Swaps in a minibinder against a rhodanese-related sulfurtransferase

The target is a rhodanese-related sulfurtransferase from Actinomycetes, possibly a single domain of that protein.

Target sequence: MSSNEASLISPAQAAEAQATLIDVRSEKSRIEFGTIAAAIVVDKSDVQTEFGAQNRDRSEPIVVFCGSVKGSGPVVDELKELGYTNVSHIDGGYPAWKEQGLPTVS

Starting binder sequence: SEIEREFDAYFREIRKKYPKLSEVALMYAYDFADQAMELRGLSKKELEDLRKFVTAAVEEYARRQ

Co-folded model of the target and the binder:
Amino acid sequence: MSSNEASLISPAQAAEAQATLIDVRSEKSRIEFGTIAAAIVVDKSDVQTEFGAQNRDRSEPIVVFCGSVKGSGPVVDELKELGYTNVSHIDGGYPAWKEQGLPTVS
Amino acid sequence: SEIEREFDAYFREIRKKYPKLSEVALMYAYDFADQAMELRGLSKKELEDLRKFVTAAVEEYARRQ
């Protein structure tokens, strides 16, 4: 079982996780369909810059989401390589979150 | 980029052709386009094949609505 599959959580679990939610989708997708309330935007190319600082808490719980797990999986892997110990991503991505009627902002 | 502009024009055309297309179908199509934009070195033919594939997926969703 790959580390990506082991790190999957449902949209409902993500909503209850009290984690830093990271939207790594394109700007076009965010503008068109909104984002998760309380999520911060992190471009996939900026993960090292945003999360690689030596003094950043590696135990911080982080949930990544994209338009699908194909997009979020590599980000999960990158965060784990940076030493983050509590990293998950959303099964079904943003579409699953929105389809279930969980909070979004635009 | 050129591929971003092509998908922007494409999505404008799709909305015009299918004005009642569900939001879920559109999100699926946008996710596919986002992943295609992360690919590099795609030929003109490969881009056209991707557009046809995305169109087929959108049309299938529209039929199910």

All structures and binding effects here were computed rather than measured, so they may be mistaken.

1. With E4D+E38R in the binder, predicted affinity increased. The starting design could not be placed reliably on the target, but this candidate could. D4, in the binder's first helix, rested against target K28, and R38, in the second, just grazed the same lysine. An acid suits a lysine neighbor, but the two swaps' contributions could not be separated. This candidate became the parent.

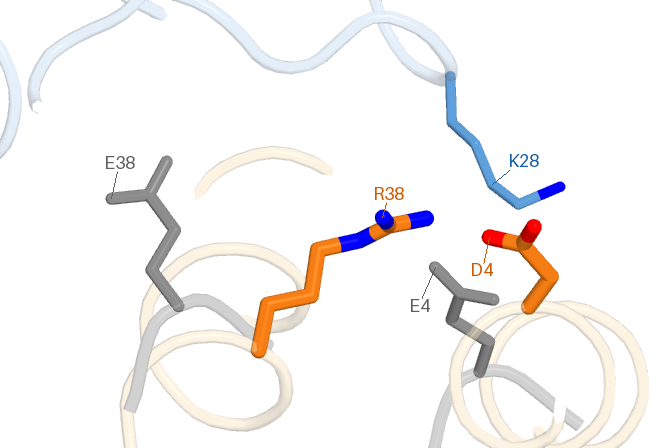
E4D+E38R near target K28, with the old binder laid onto the new pose; close-ups show old side chains in gray, new ones in orange and target residues in blue. Each close-up shows one of several predicted models, with close polar atoms joined by dashes; the discussion ignores those that don't recur across predictions.

2. R51Y, in the binder's third helix, weakened the modelled interaction. The arginine had made no lasting contact with the target, yet with tyrosine the pose became uncertain. The contacts offered no explanation, and the parent stayed.

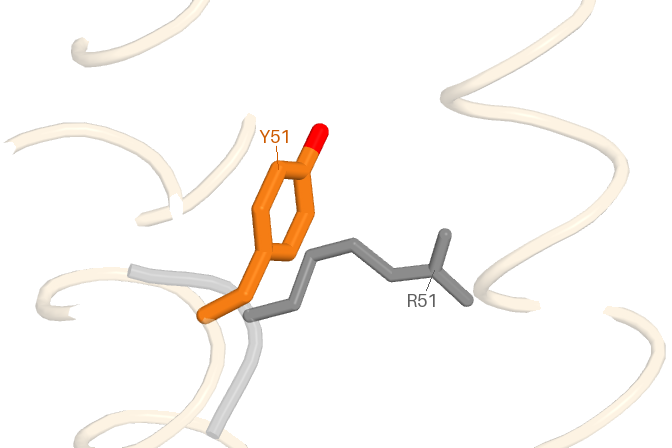
R51Y, with no target residue close enough to draw.

3. Predicted affinity fell sharply with M27Q+Q35V, both in the second helix. Binder M27 had lain against target F33, Y94, P95 and K98, while binder Q35 had hydrogen-bonded to target K44. The swaps put a polar amide on a largely nonpolar patch and removed a hydrogen-bonding group. No reliable pose remained, and either change could have contributed.

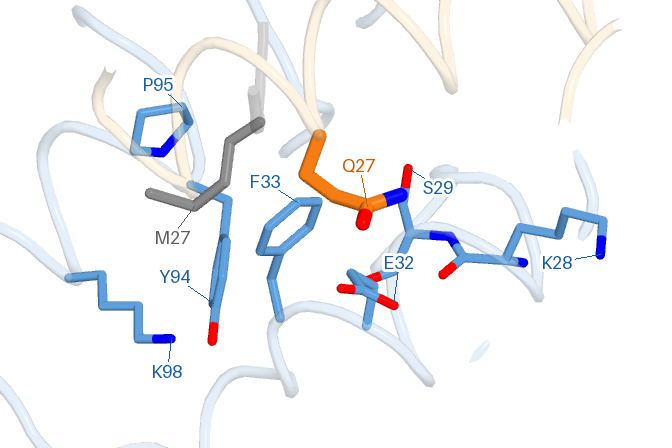
M27Q laid onto the parent's pose, near target F33, Y94, P95 and K98.

4. L26Q+Y28F made the modelled interaction much weaker. Binder L26 had leaned on target F33. Binder Y28 had contacted target G67, S68 and P95 and hydrogen-bonded to the backbone of G92. Glutamine is more polar than leucine, and phenylalanine lacks tyrosine's hydroxyl, so either second-helix swap might explain why the candidate had no dependable placement.

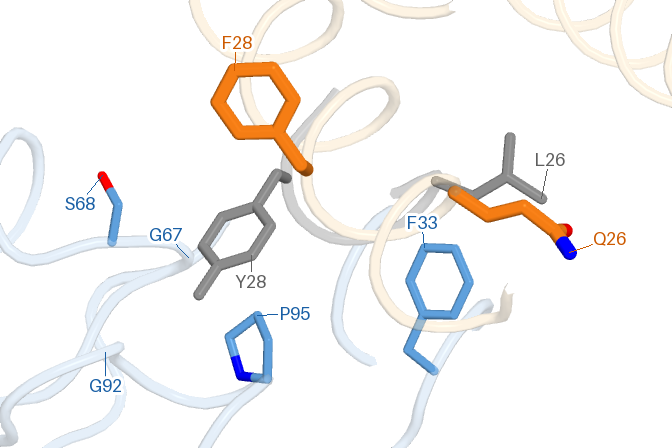
L26Q+Y28F with target F33, G67, S68, G92 and P95.

5. M27Q alone brought a large decrease in predicted affinity. Even with binder Q35 intact, replacing the methionine left the pose unresolved. Glutamine is similar in length, which suggested that target F33, Y94 and P95 favored methionine for its nonpolar character.

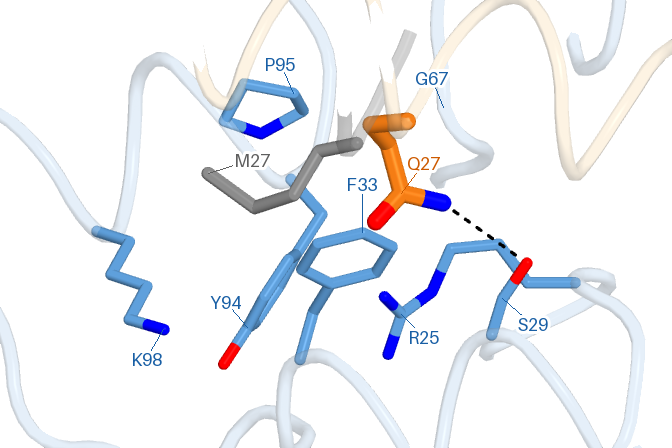
M27Q beside target F33, Y94, P95 and K98.

6. With L21N+D34E, the modelled interaction got much stronger. In a binder loop, L21 had made no persistent contact, and N21 only brushed target E99. In the second helix, D34 had rested on target S26, whereas the longer E34 hydrogen-bonded to both S26 and S29. The pose shifted: binder Y18, Y28 and Q35 gained contacts with target E99, G92 and K70, respectively, while binder D4, F7 and D8 left target K28, breaking D8's salt bridge. Glutamate's reach was a plausible cause, although neither swap was tested alone. Both were carried forward.

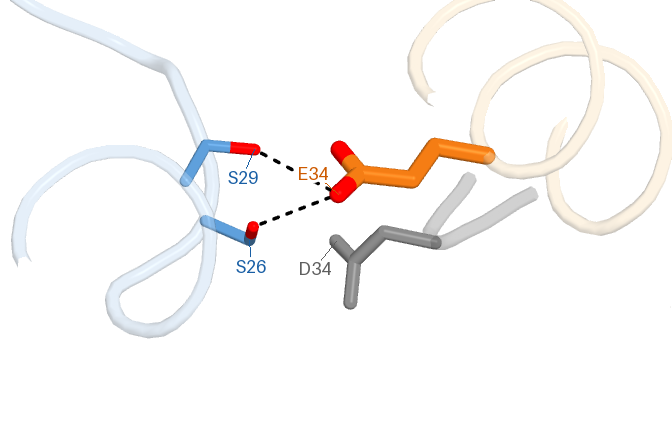
D34E with target S26 and S29.

7. R51Y on this new parent increased predicted affinity. The arginine still had no lasting partner, but the tyrosine settled against target K28, where a ring can cover the lysine's hydrocarbon stem. Binder L26 gained contact with target F33, and binder Y30 with target K28 and E32. Binder Q35 left target K70 and G71, and binder L39 also left K70. The contrast with candidate 2 suggested that the tyrosine's value depended on the shifted pose. This candidate became the parent.

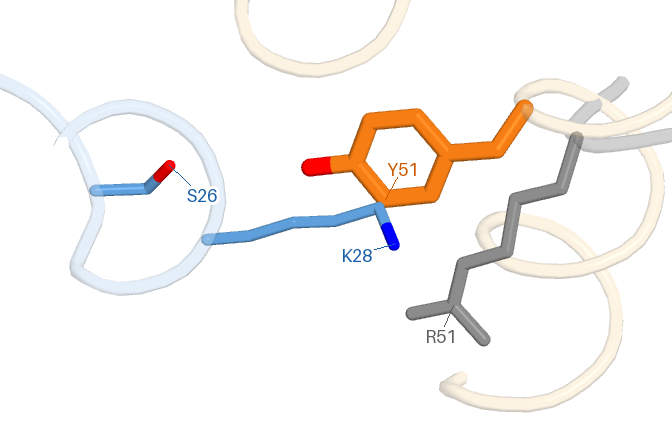
R51Y near target S26 and K28, with the old binder laid onto the new pose.

8. V24T+M27Q greatly weakened the modelled interaction. Binder V24, in the second helix, had rested on target E99; threonine hydrogen-bonded to it and touched P95. Binder Q27 kept target F33 and P95 but lost Y94 and K98, and binder Y30 came away from target K28, E32 and F33. The new hydrogen bonds, including one from binder Q35 to target K44, apparently could not offset the lost packing. The threonine's own effect remained unknown.

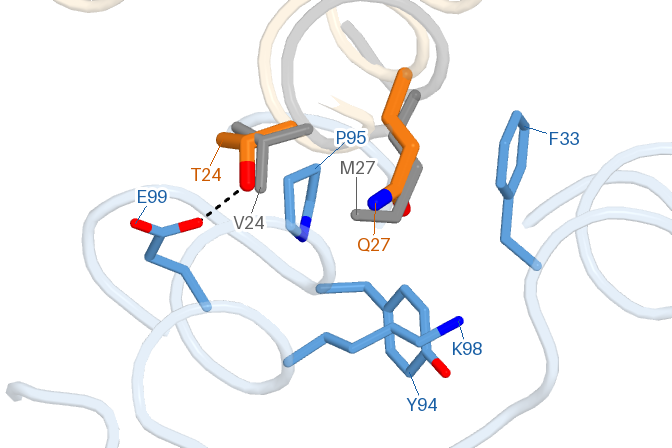
V24T+M27Q with target F33, Y94, P95, K98 and E99.

9. Predicted affinity dropped steeply with D31S. This second-helix aspartate had sat against the target loop at G67 and S68, hydrogen-bonding to S68. With serine, the binder could not be positioned with confidence. Serine can also form hydrogen bonds, so the loop probably needed aspartate's extra reach or its charge.

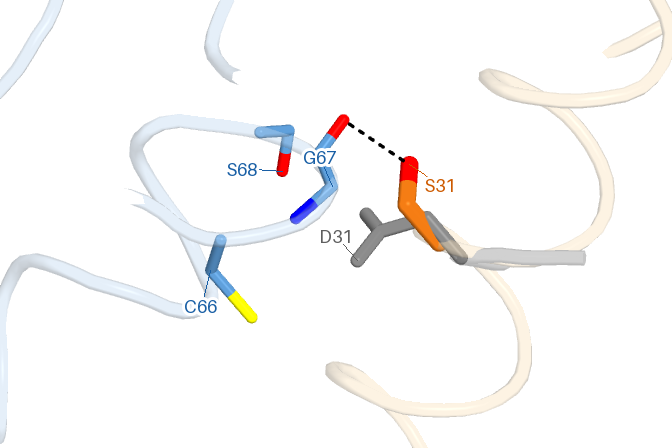
D31S beside target C66, G67 and S68.

10. For M27Q+D31S, the modelled interaction was far weaker. The candidate gave up both methionine's fit around target F33 and P95 and aspartate's bond to target S68, and it had no reliable pose. Each swap had already been damaging alone, and neither rescued the other.

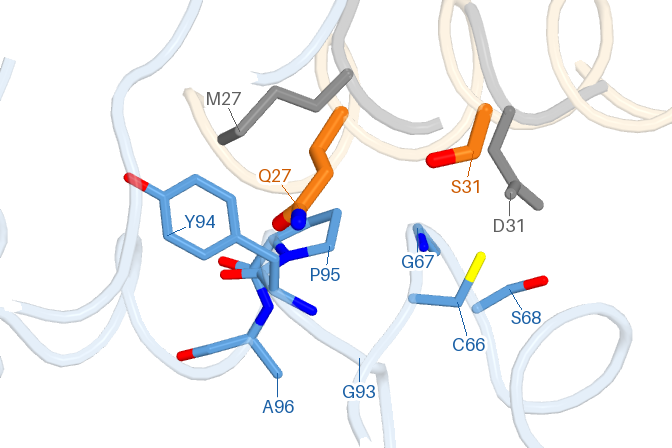
M27Q+D31S laid onto the parent's pose, near target G67, S68, Y94 and P95.

11. M27Q+Q35V, repeated on the current parent, again decreased predicted affinity greatly and left the placement uncertain. Binder Q35 now only skimmed target K44, C66, K70 and G71, so it appeared to have little to lose. Removing binder M27 from the patch around target F33 was the likelier cause, though valine's share was not isolated.

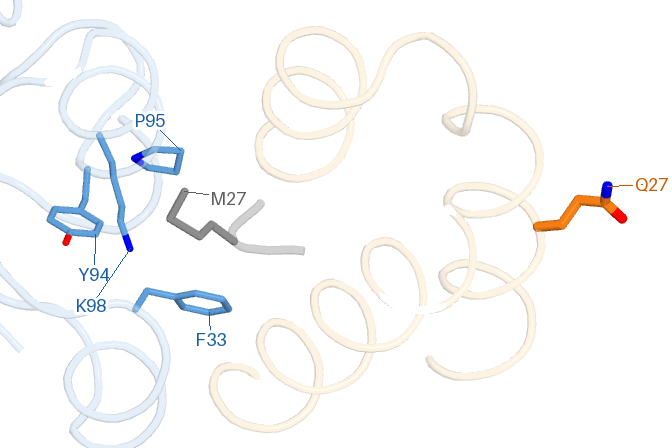
M27Q laid onto the parent's pose, beside target F33, Y94, P95 and K98.

12. Y30I left the modelled interaction much weaker. From the binder's second helix, the tyrosine had spanned target K28, E32 and F33, whereas isoleucine reached only F33. Being hydrophobic was apparently not enough here: the broad, long ring covered target surface that a compact, branched side chain could not.

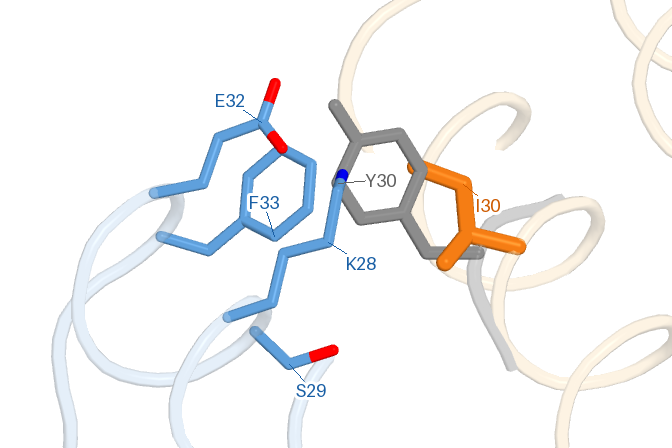
Y30I with target K28, S29, E32 and F33.

13. M27Q alone on the current parent produced a large loss of predicted affinity. This time a pose survived, with binder Q27 still against target F33, Y94 and P95, although both it and binder E23 lost contact with target K98. Occupying nearly the same spot did not make the residues equivalent, probably because shielding an amide from water is costly without hydrogen-bond partners.

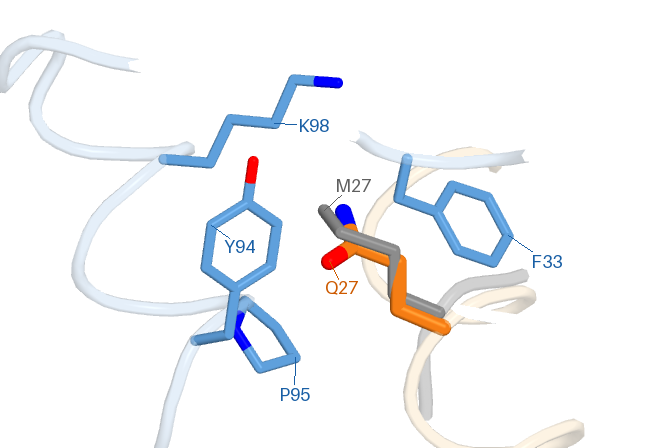
M27Q among target F33, Y94, P95 and K98.

14. The modelled interaction weakened greatly with E34N. Binder E34 had hydrogen-bonded to target S26 and S29, and the asparagine candidate had no trustworthy pose. Asparagine is neutral and as short as the original aspartate, so the serines may have needed glutamate's length, its charge, or both.

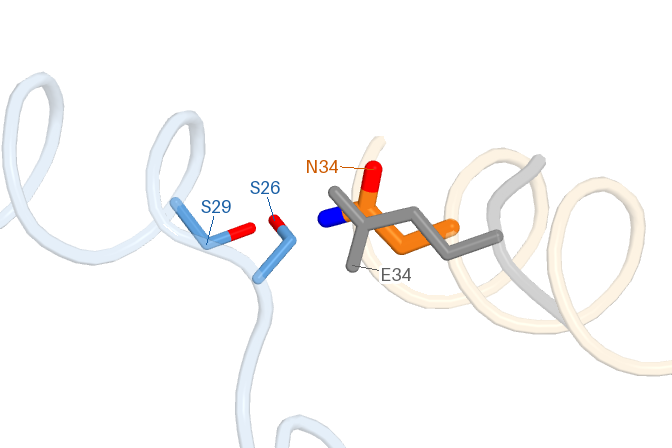
E34N laid onto the parent's pose, near target S26 and S29.

15. Y51Q decreased predicted affinity. Unlike the tyrosine, glutamine kept no steady hold on target K28. Binder Q35 gained a hydrogen bond to target K44 and contacts with K70 and G71, but these did not compensate. This supported the inference that a ring at binder position 51 helped in the shifted pose.

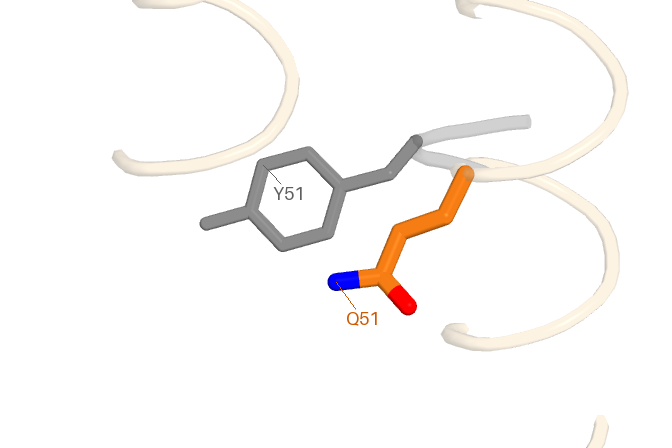
Y51Q with the old binder laid onto the new pose and no target residue near enough to draw.

16. With D4E+M27Q, the modelled interaction got much weaker. Neither acid at binder position 4 made steady contact with the target. Binder Q27 retained target F33 and P95 but lost Y94 and K98. Binder E23 also left target K98, and binder Y28 traded packing on target G92 for S68. Since M27Q alone had done comparable harm, it probably accounted for the result.

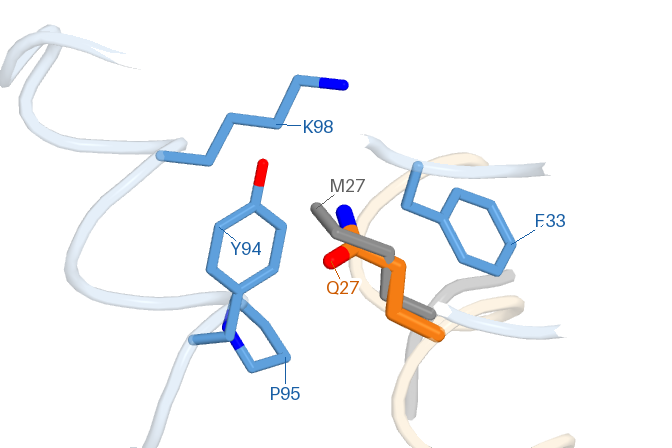
M27Q next to target F33, Y94, P95 and K98.

17. Predicted affinity decreased with Y28H. The binder's tyrosine had lain against target G92 and P95 and hydrogen-bonded to the G92 backbone. Histidine kept only P95, although binder E34 gained some packing on target S26. The smaller ring likely preserved part of the fit but was too short to reach the backbone as tyrosine's hydroxyl had.

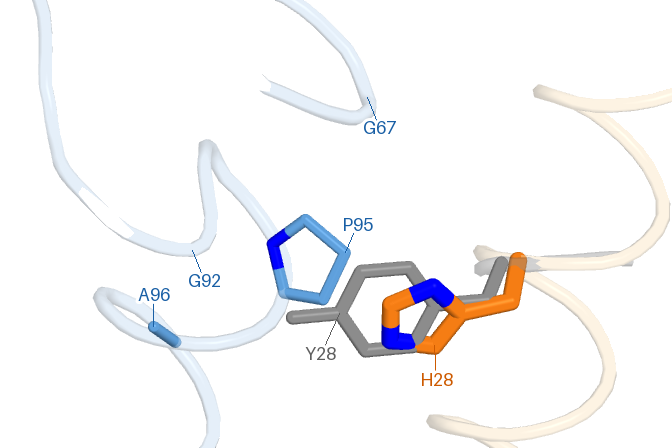
Y28H with target G67, G92, P95 and A96.

18. N21H+M27F caused a steep fall in predicted affinity, and the binder adopted a different pose. H21 lost the loop's faint contact with target E99. Binder F27 was away from methionine's patch, merely grazing target K44. A rigid ring may not have fitted where flexible methionine did, but the accompanying loop swap prevented a firm attribution.

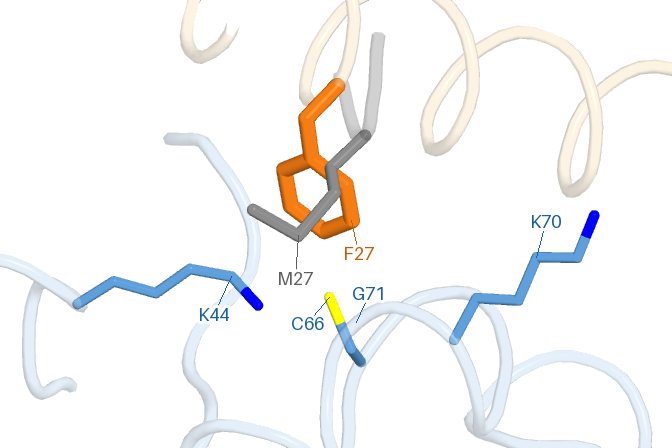
M27F near target K44, C66, K70 and G71, with the old binder laid onto the new pose.

19. L26F+E34H made the modelled interaction far weaker, with no dependable pose. Binder L26 had rested on target F33, and binder E34 had hydrogen-bonded to target S26 and S29. Phenylalanine may have crowded the first site, while histidine removed the carboxylate from the second. The latter fitted the E34N result, but neither swap was isolated.

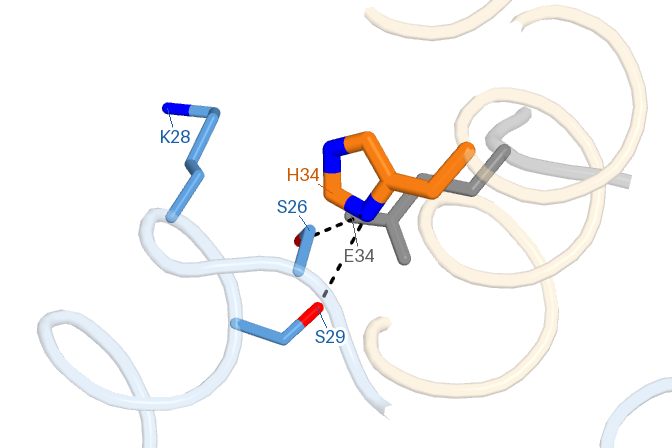
E34H beside target S26, K28 and S29.

Candidate 7 was the best overall, carrying E4D+L21N+D34E+E38R+R51Y. Its predicted affinity was far above that of the starting design, and its interface was modelled with confidence.

Final binder sequence: SEIDREFDAYFREIRKKYPKNSEVALMYAYDFAEQAMRLRGLSKKELEDLYKFVTAAVEEYARRQ

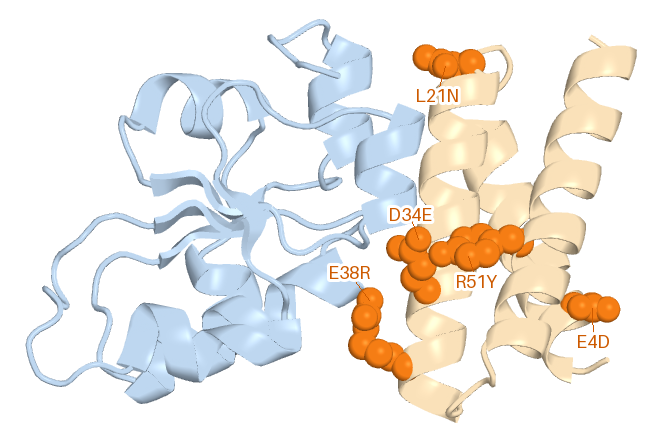
The final complex, with the target pale blue, the binder pale orange and side chains that differ from the start as orange spheres.

The predictions favored an interface carried mainly by the binder's second helix. They preferred flexible, nonpolar methionine at binder position 27, against target F33, Y94, P95 and K98. They favored tyrosine at binder position 28, reaching the target G92 backbone, and at position 30, spanning target K28, E32 and F33. The polar contacts called for carboxylates of suitable length: binder D31 for target S68, and binder E34 for target S26 and S29. Once the pose had shifted, binder Y51 was favored against target K28.

Other modelled contacts were less well tested: binder L26 on target F33, binder Y18 and V24 on target E99, and a salt bridge from binder E23 to target K98. Binder R38 lay close to the like-charged target K44 and was never shown to help on its own.

The predictions argued against a polar amide at binder position 27, smaller replacements for the tyrosines at 28, 30 and 51, and shorter, neutral residues in place of the acids at 31 and 34.